# Designing a helical minibinder for a DUF6285 protein

The target is a DUF6285 domain-containing protein from Spirochaetia, and the sequence used here may be just one domain of it. Its binding site is mostly helical, with some flanking loops, and mixes charged and hydrophobic side chains.

Target sequence: MQDRPDAADLLEAVGDFLKKDILPAVRNDDLLSYKTLVSWNMLGILAREVKVGGRSLAVDINELAALLNRTPPEPSLDYPGAVEQARKMKEELSTEIRKNKAGSPDSPYWQYARESLKRKLEISNPRFSLQD

The starting binder has 85 residues: MKKKLLKKIKKKIKKMQKHIDYLSEEEINVLMFNLLDLVEALVIDESREALAYIIKLKSKPSFTREEAKEVLSDIKEYLEENFED

The two are predicted to dock like this:
């Protein structure tokens, strides 16, 4: 475990370097500018994942298990393993929605989809928010 | 809000399609999953079928370059058919 600066601080520092120093230096090269922006975005996602990803994932898995009428899986000591569990459960959820079991927009499936998306956007697209 | 989000999605698709042959798989995948979050936000109150499709795409472990090209084209076509500028 990196103690100090912590993982989020390090990721943000490298991201700041890319955005503030590298991007202006390469702005006349369309591809390199684009790849620099993608890299800056990657570092931002990782920093936010380190800060809130674990809690967001735990909420997501418990909500998915309830919707699928399943016992929540044992808490994983392995973050990648927990991510894979959630991925598989989301695939099953998409099948349930297509079976028209979701019903109205107020159904538990739609409520989960909306709340899960809010949590995901905080990591992937923090400047965007859903309107109620 | 929908018009602003639609414009953002269309711009991202255009940039991705322009550069996709020159990006690494990691770059393609971060862009794809970020895009799918935004498309989900666009369709969540519009179409059960579209929402289920996007959620299924987001459950994939990854996209190959060719899968990403196909999905980008499909989303672009869907947007042109179902949303106005």
């Amino acid at each position: 475990m990196q103690d100090r600066p912590d993982a989020a601080d390090l990721l943000e520092a490298v991201g700041d370097f890319l955005k503030k120093d590298i991007l202006p230096a390469v702005r006349n090269d369309d591809l390199l500018s684009y790849k620099t922006l993608v890299s800056w975005n990657m570092l931002g996602i990782l920093a936010r994942e380190v800060k809130v990803g674990g809690r967001s994932l735990a909420v997501d898995i418990n909500e998915l298990a309830a919707l699928l009428n399943r016992t929540p899986p044992e808490p994983s000591l392995d973050y990648p393993g927990a991510v894979e569990q959630a991925r598989k459960m989301k695939e099953e959820l998409s099948t349930e929605i297509r079976k028209n079991k979701a019903g109205s927009p107020d159904s538990p499936y739609w409520q989960y989809a909306r709340e899960s998306l809010k949590r995901k956007l905080e990591i992937s697209n923090p400047r965007f928010s859903l309107q109620d | 809000m929908k018009k602003k989000l639609l414009k953002k999605i269309k711009k991202k698709i255009k940039k991705m399609q322009k550069h996709i042959d020159y990006l690494s798989e990691e770059e393609i995948n971060v862009l794809m999953f970020n895009l799918l979050d935004l498309v989900e936000a666009l369709v969540i109150d519009e179409s059960r079928e579209a929402l289920a499709y996007i959620i299924k795409l987001k459950s994939k472990p990854s996209f190959t370059r060719e899968e990403a090209k196909e999905v980008l084209s499909d989303i672009k076509e869907y947007l042109e058919e179902n949303f106005e500028d």

All structures and changes in binding described here come from computation, and none has been measured. Each trial makes one or more replacements in the template, the best design so far, and is compared with it.

At the start, the binder's helix 1 lies against target D30, L31, Y34 and F128. Helix 2 runs from target K35 and M42 across to R114, K120 and S124, while helix 3 meets target W110 and the stretch from R87 to N100.

## The flanking helices and the acids of helix 2

Trial 1, H19→N + S59→D, leaves predicted binding about the same. In helix 1, N19 still touches target L31 and Y34 but gives up the histidine's hydrogen bond to D30, and binder K18 loses its salt bridge to that residue. In helix 3, D59 keeps contact with target E91 and loses R87. These polar links at the margins appear dispensable.

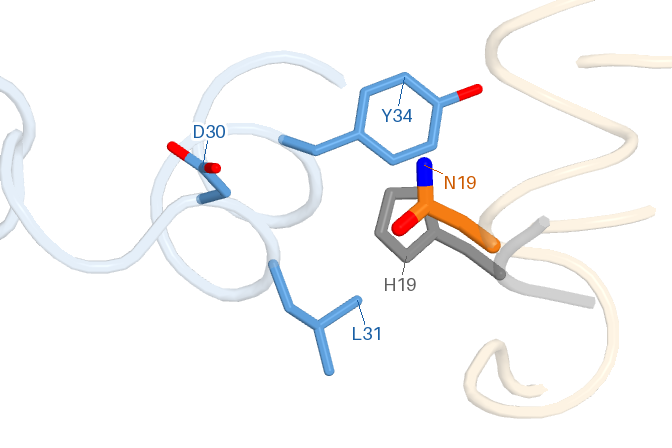
H19→N beside target D30, L31 and Y34, with the old side chain in gray, the new one in orange and target residues in blue. Dashes in these pictures mark polar contacts in a single prediction; the description keeps to bonds found in a majority of the models.

Trial 2, L31→F + D37→E, comes out behind in the prediction. Both positions are in helix 2. The binder's leucine nestles against target Y34 and V38, whereas the rigid phenyl ring only grazes Y34. The longer E37 keeps the hydrogen bond to target S124 but loses the salt bridge to K120. Poorer fit at either position could be responsible.

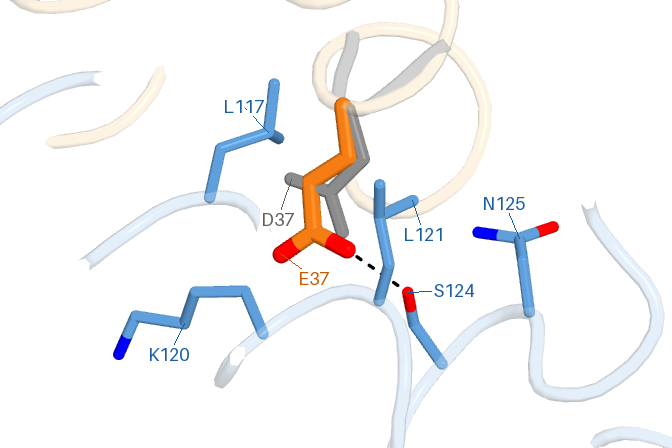
D37→E among target L117, K120, L121, S124 and N125.

Trial 3 combines K15→E + D37→N, with no appreciable change in silico. E15 rests against target Y34 in place of the helix 1 lysine, despite the reversed charge. N37 loses contact with target K120 but preserves the hydrogen bond to S124. Asparagine is close to aspartate in shape, so reach may matter more than charge at position 37.

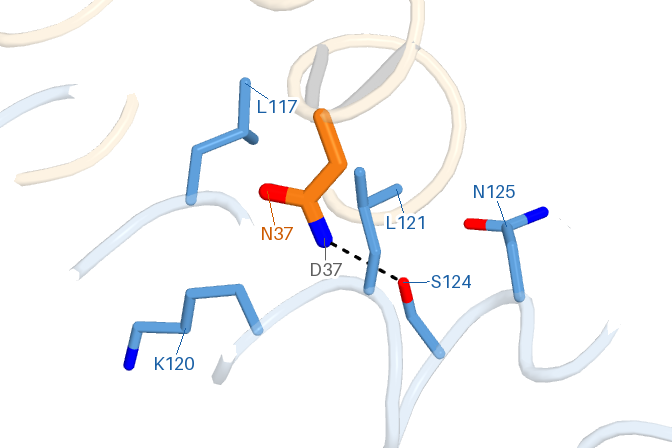
D37→N with target L117, K120, L121, S124 and N125.

In trial 4, E27→D is predicted to be roughly neutral. The glutamate, early in helix 2, forms a salt bridge with target K35 and lies along V38 and M42. The shorter aspartate holds none of these reliably. New contacts elsewhere may compensate: binder K8 reaches target F128, and binder N34 hydrogen-bonds to the backbone of S124.

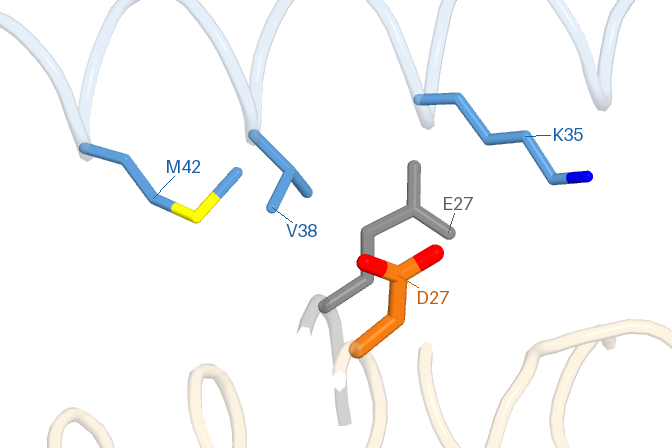
E27→D near target K35, V38 and M42.

Trial 5, E27→N, is predicted to weaken binding. Asparagine also loses the salt bridge and only brushes target V38 and M42. Since the similarly sized aspartate is tolerated, a negative charge near target K35 may help even without a stable ion pair.

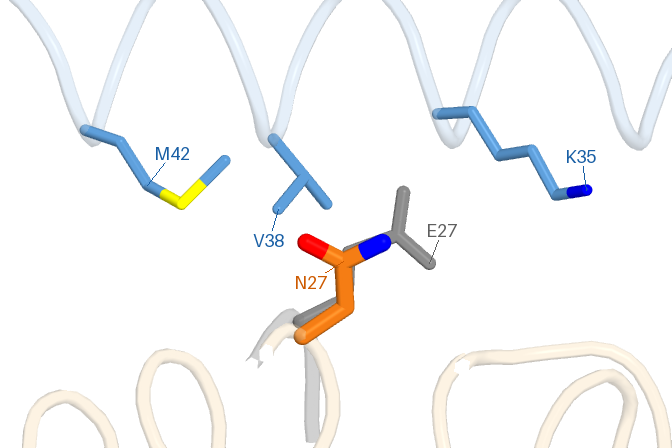
E27→N near target K35, V38 and M42.

## Around the rim

Trial 6, E49→Q + S59→W, finishes level with the template in the prediction. In helix 3, the binder's faint contact from position 49 to target R98 disappears. W59 exchanges the serine's partners, target R87 and E91, for K90 and S94. The large ring is accommodated, but these polar neighbours probably offer it little burial.

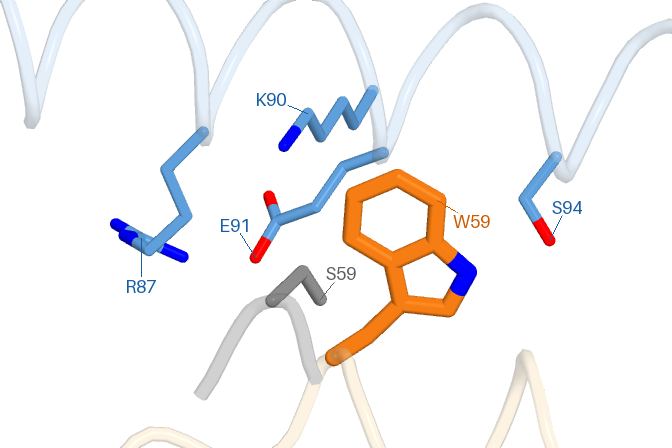
S59→W alongside target R87, K90, E91 and S94.

For trial 7, K18→R + Y22→W, the prediction hardly moves. R18 maintains the salt bridge from helix 1 to target D30. In the following loop, W22 keeps the tyrosine's contact with target L31 and its backbone hydrogen bond to K35. Each replacement preserves both the chemistry and the partners.

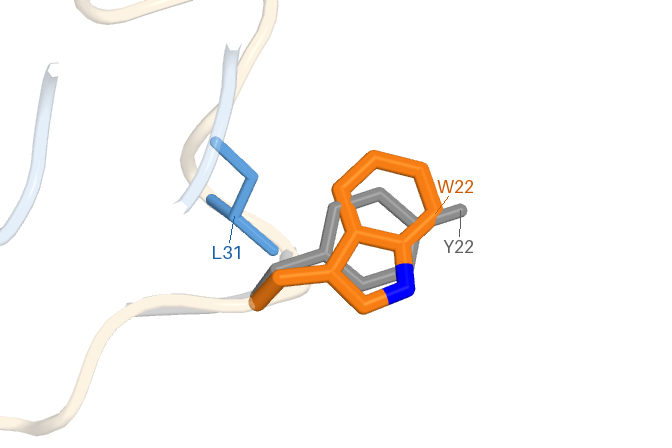
Y22→W next to target L31.

Trial 8, K56→T + S59→Q, brings neither a predicted gain nor a loss. T56 turns a glancing contact with target S94 into a hydrogen bond, and Q59 lies against R87, K90 and E91, while binder P61 leaves R87. An extra hydrogen bond along this stretch of helix 3 may simply replace one made with water.

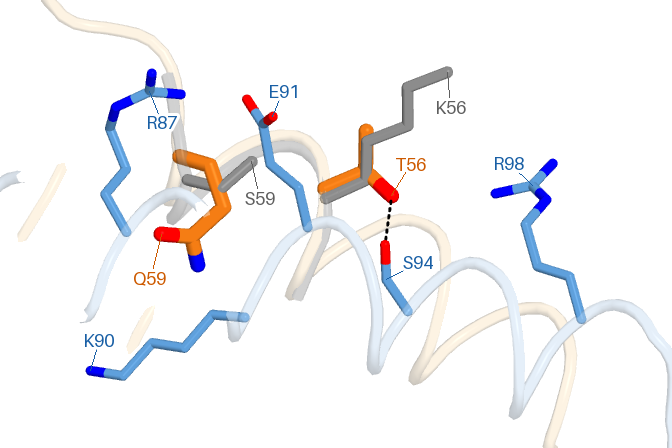
S59→Q and K56→T with target R87, K90, E91, S94 and R98.

Trial 9, F33→Y, performs much like the template in silico. Either ring at this helix 2 position only skims target K120, and the added hydroxyl finds no partner on the target.

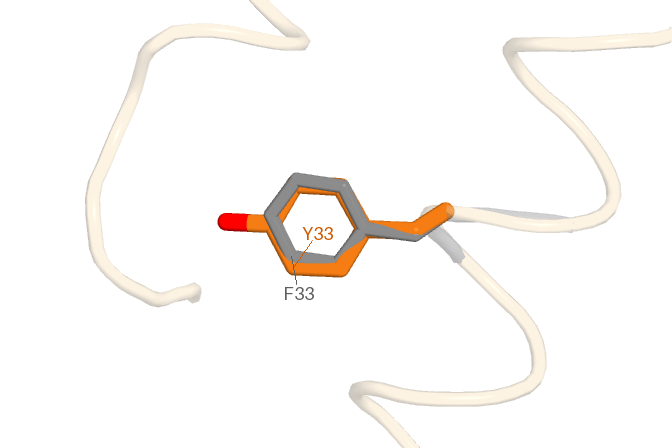
F33→Y, with no target residue near enough to be drawn.

## Helix 3 and its target neighbours

Trial 10, L51→Y, is predicted to improve binding. Like the leucine, the tyrosine sits against target W110, and its broad aromatic face may suit the indole better. The effect could also be indirect: binder K4 and K8 gain contact with target F128, and I44 with L117. Meanwhile, binder E27 leaves target V38 and M42, and Y22 loses its hydrogen bond to K35. The design carrying Y51 becomes the template.

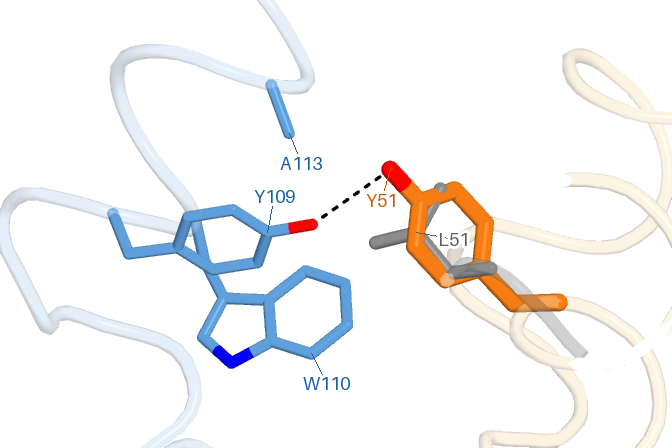
L51→Y beside target Y109, W110 and A113.

In trial 11, S59→A makes no clear difference to predicted binding. The serine has no persistent target partner in this template, and alanine only brushes target R87 and E91. There seems to be little for the hydroxyl to do.

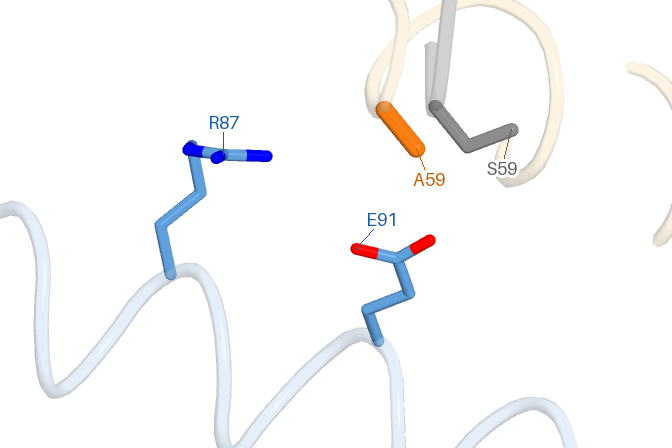
S59→A near target R87 and E91.

## The target surface from L117 to F128

Trial 12, D37→V + E40→Y, gives a predicted loss. Valine touches target L121 but can form neither the salt bridge to K120 nor the hydrogen bond to S124. One turn along helix 2, Y40 meets target L117, as the glutamate does. Losing the polar pairing at 37 is a plausible cause, although the bulkier tyrosine may contribute.

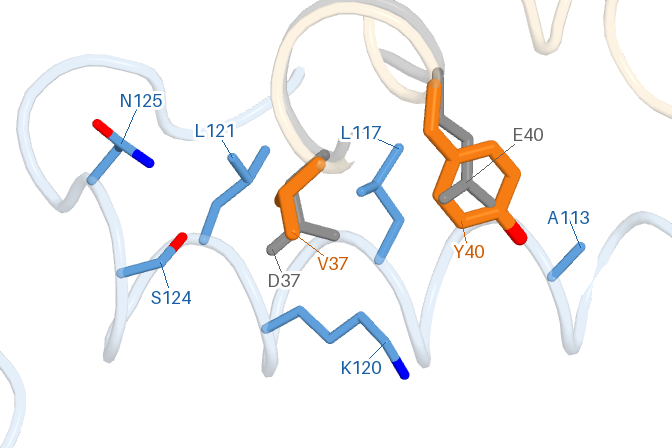
D37→V and E40→Y among target A113, L117, K120, L121, S124 and N125.

Trial 13, K8→V, keeps pace with the template in the prediction. Valine takes over the contact from helix 1 to target F128, suggesting that the lysine offers this ring its hydrocarbon stem and that its charge matters little.

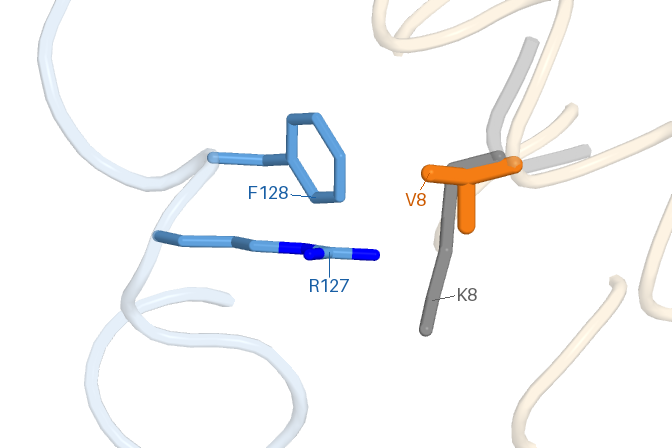
K8→V beside target R127 and F128.

With L38→E in trial 14, predicted binding is essentially unchanged. The helix 2 leucine contacts target N125 and F128, while glutamate stays against F128 and hydrogen-bonds to N125. Binder K4 and K8 lose F128, but Y22 and E27 recover their earlier contacts, so the changes may cancel out.

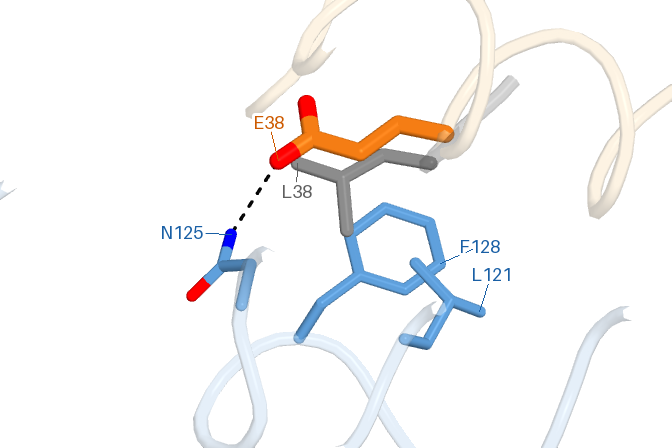
L38→E with target L121, N125 and F128.

## Helix 1 beside target Y34

Trial 15, M16→I, underperforms in silico. Both side chains make only marginal contact with target Y34, so the contacts do not explain the result. A β-branched residue might fit less well within the binder's own helices than flexible methionine.

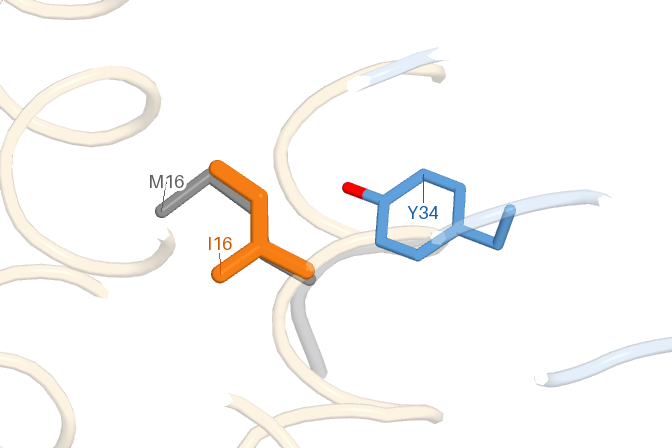
M16→I near target Y34.

Trial 16, H19→R, ends about even in the prediction. Arginine converts the hydrogen bond with target D30 into a salt bridge and retains L31 and Y34. As with asparagine in trial 1, the way this position engages D30 seems to matter little.

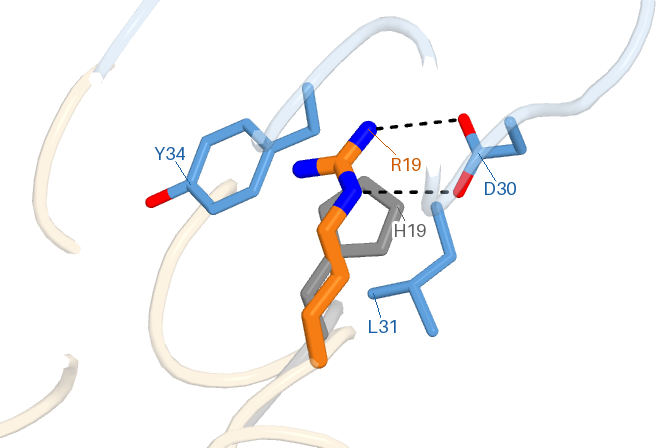
H19→R beside target D30, L31 and Y34.

## Along helix 2

Trial 17, E27→A + L38→Y, is predicted to impair binding. Alanine removes the charge and the salt bridge to target K35. Y38 touches target L121 and hydrogen-bonds to N125 but leaves F128, as do binder K4 and K8, and binder D37 loses its bond to S124. The result agrees with a preference for an acid at 27, though either replacement could be the cause.

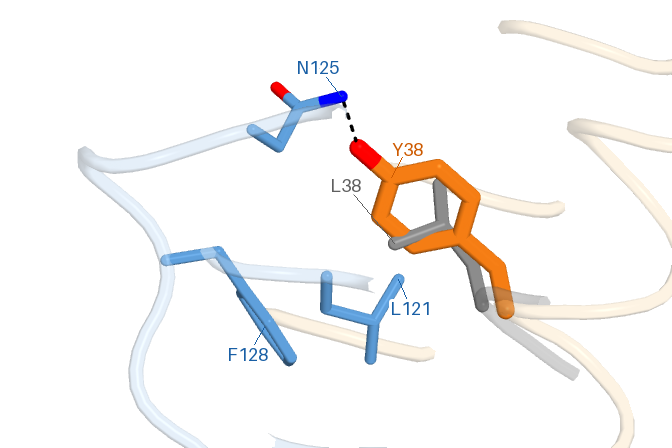
L38→Y with target L121, N125 and F128.

Trial 18, D37→E + I44→E, produces a large predicted loss. E37 again keeps target S124 while losing the salt bridge to K120. The isoleucine at 44 covers target A113, R114 and L117, whereas glutamate makes only a salt bridge to R114, and binder D45 loses its own bridge to that arginine. Putting a charge on a largely nonpolar patch is probably costly. However, E37 also appears in the loss in trial 2, and neither replacement is tested alone.

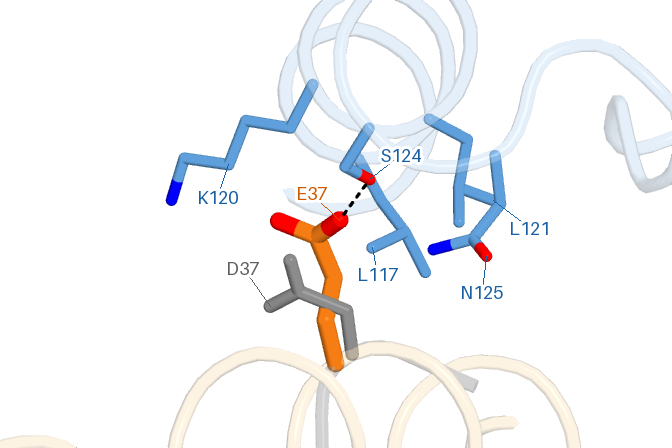
D37→E among target L117, K120, L121, S124 and N125.

Trial 19, V30→F + S59→A, comes out ahead in the prediction. Valine in helix 2 reaches only target M42, while phenylalanine spreads across V38, N41, M42 and I45. Binder Y22 regains its hydrogen bond to target K35, and binder N34 bonds to the backbone of S124. A59 only grazes target R87 and E91 and is neutral alone in trial 11, so the gain most likely comes from F30 covering a mainly hydrophobic patch. Both replacements enter the template.

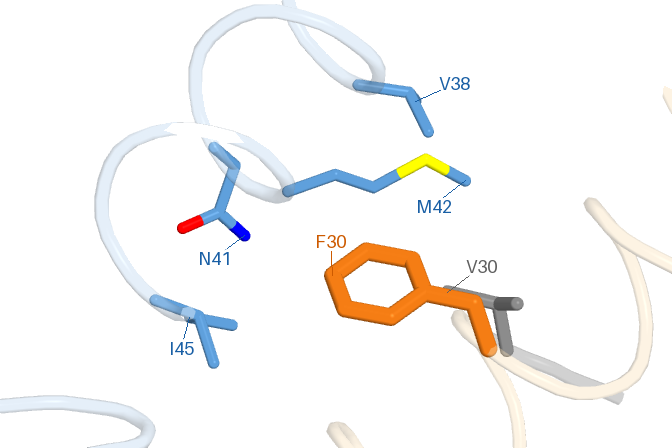
V30→F against target V38, N41, M42 and I45.

## The resulting design

The best design carries V30→F + L51→Y + S59→A. It outperforms the starting binder in silico, and its interface is modelled with confidence.

Final sequence: MKKKLLKKIKKKIKKMQKHIDYLSEEEINFLMFNLLDLVEALVIDESREAYAYIIKLKAKPSFTREEAKEVLSDIKEYLEENFED

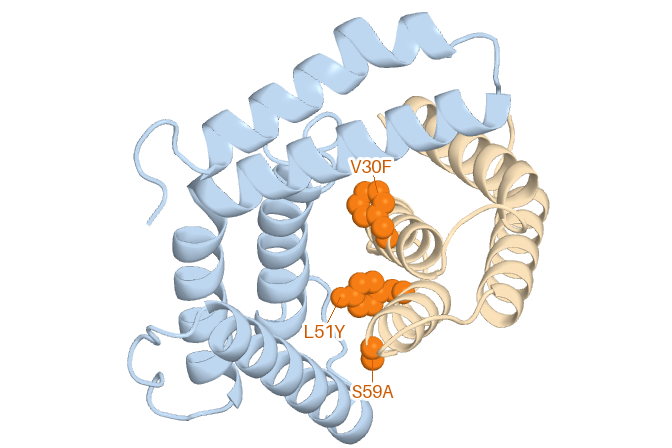
The whole final complex, with the target in pale blue, the binder in pale orange and side chains that differ from the start as orange spheres.

## What this target wants

The predictions favor aromatic side chains on two patches: phenylalanine at binder position 30, against target V38, N41, M42 and I45, and tyrosine at 51, against target W110. With less certainty, because these positions change only in paired trials, they favor leucine at 31 against target Y34 and V38, and a hydrophobic residue at 44 over target A113 and L117.

Among the polar positions, the predictions favor an acid at binder 27, near target K35, and a short side chain at 37 that can hydrogen-bond to target S124, either aspartate or apparently asparagine. Methionine is preferred to isoleucine at binder 16, for reasons the interface does not reveal.

Binder positions 8, 15, 18, 19, 22, 33, 49, 56 and 59 tolerate the replacements tried, and 38 accepts glutamate, but extra polar contacts there bring no predicted gain. The predictions argue against removing the charge at 27 and, more tentatively, against glutamate or valine at 37, bulky rings at 31, 38 or 40, and above all an acid at 44 combined with a longer one at 37.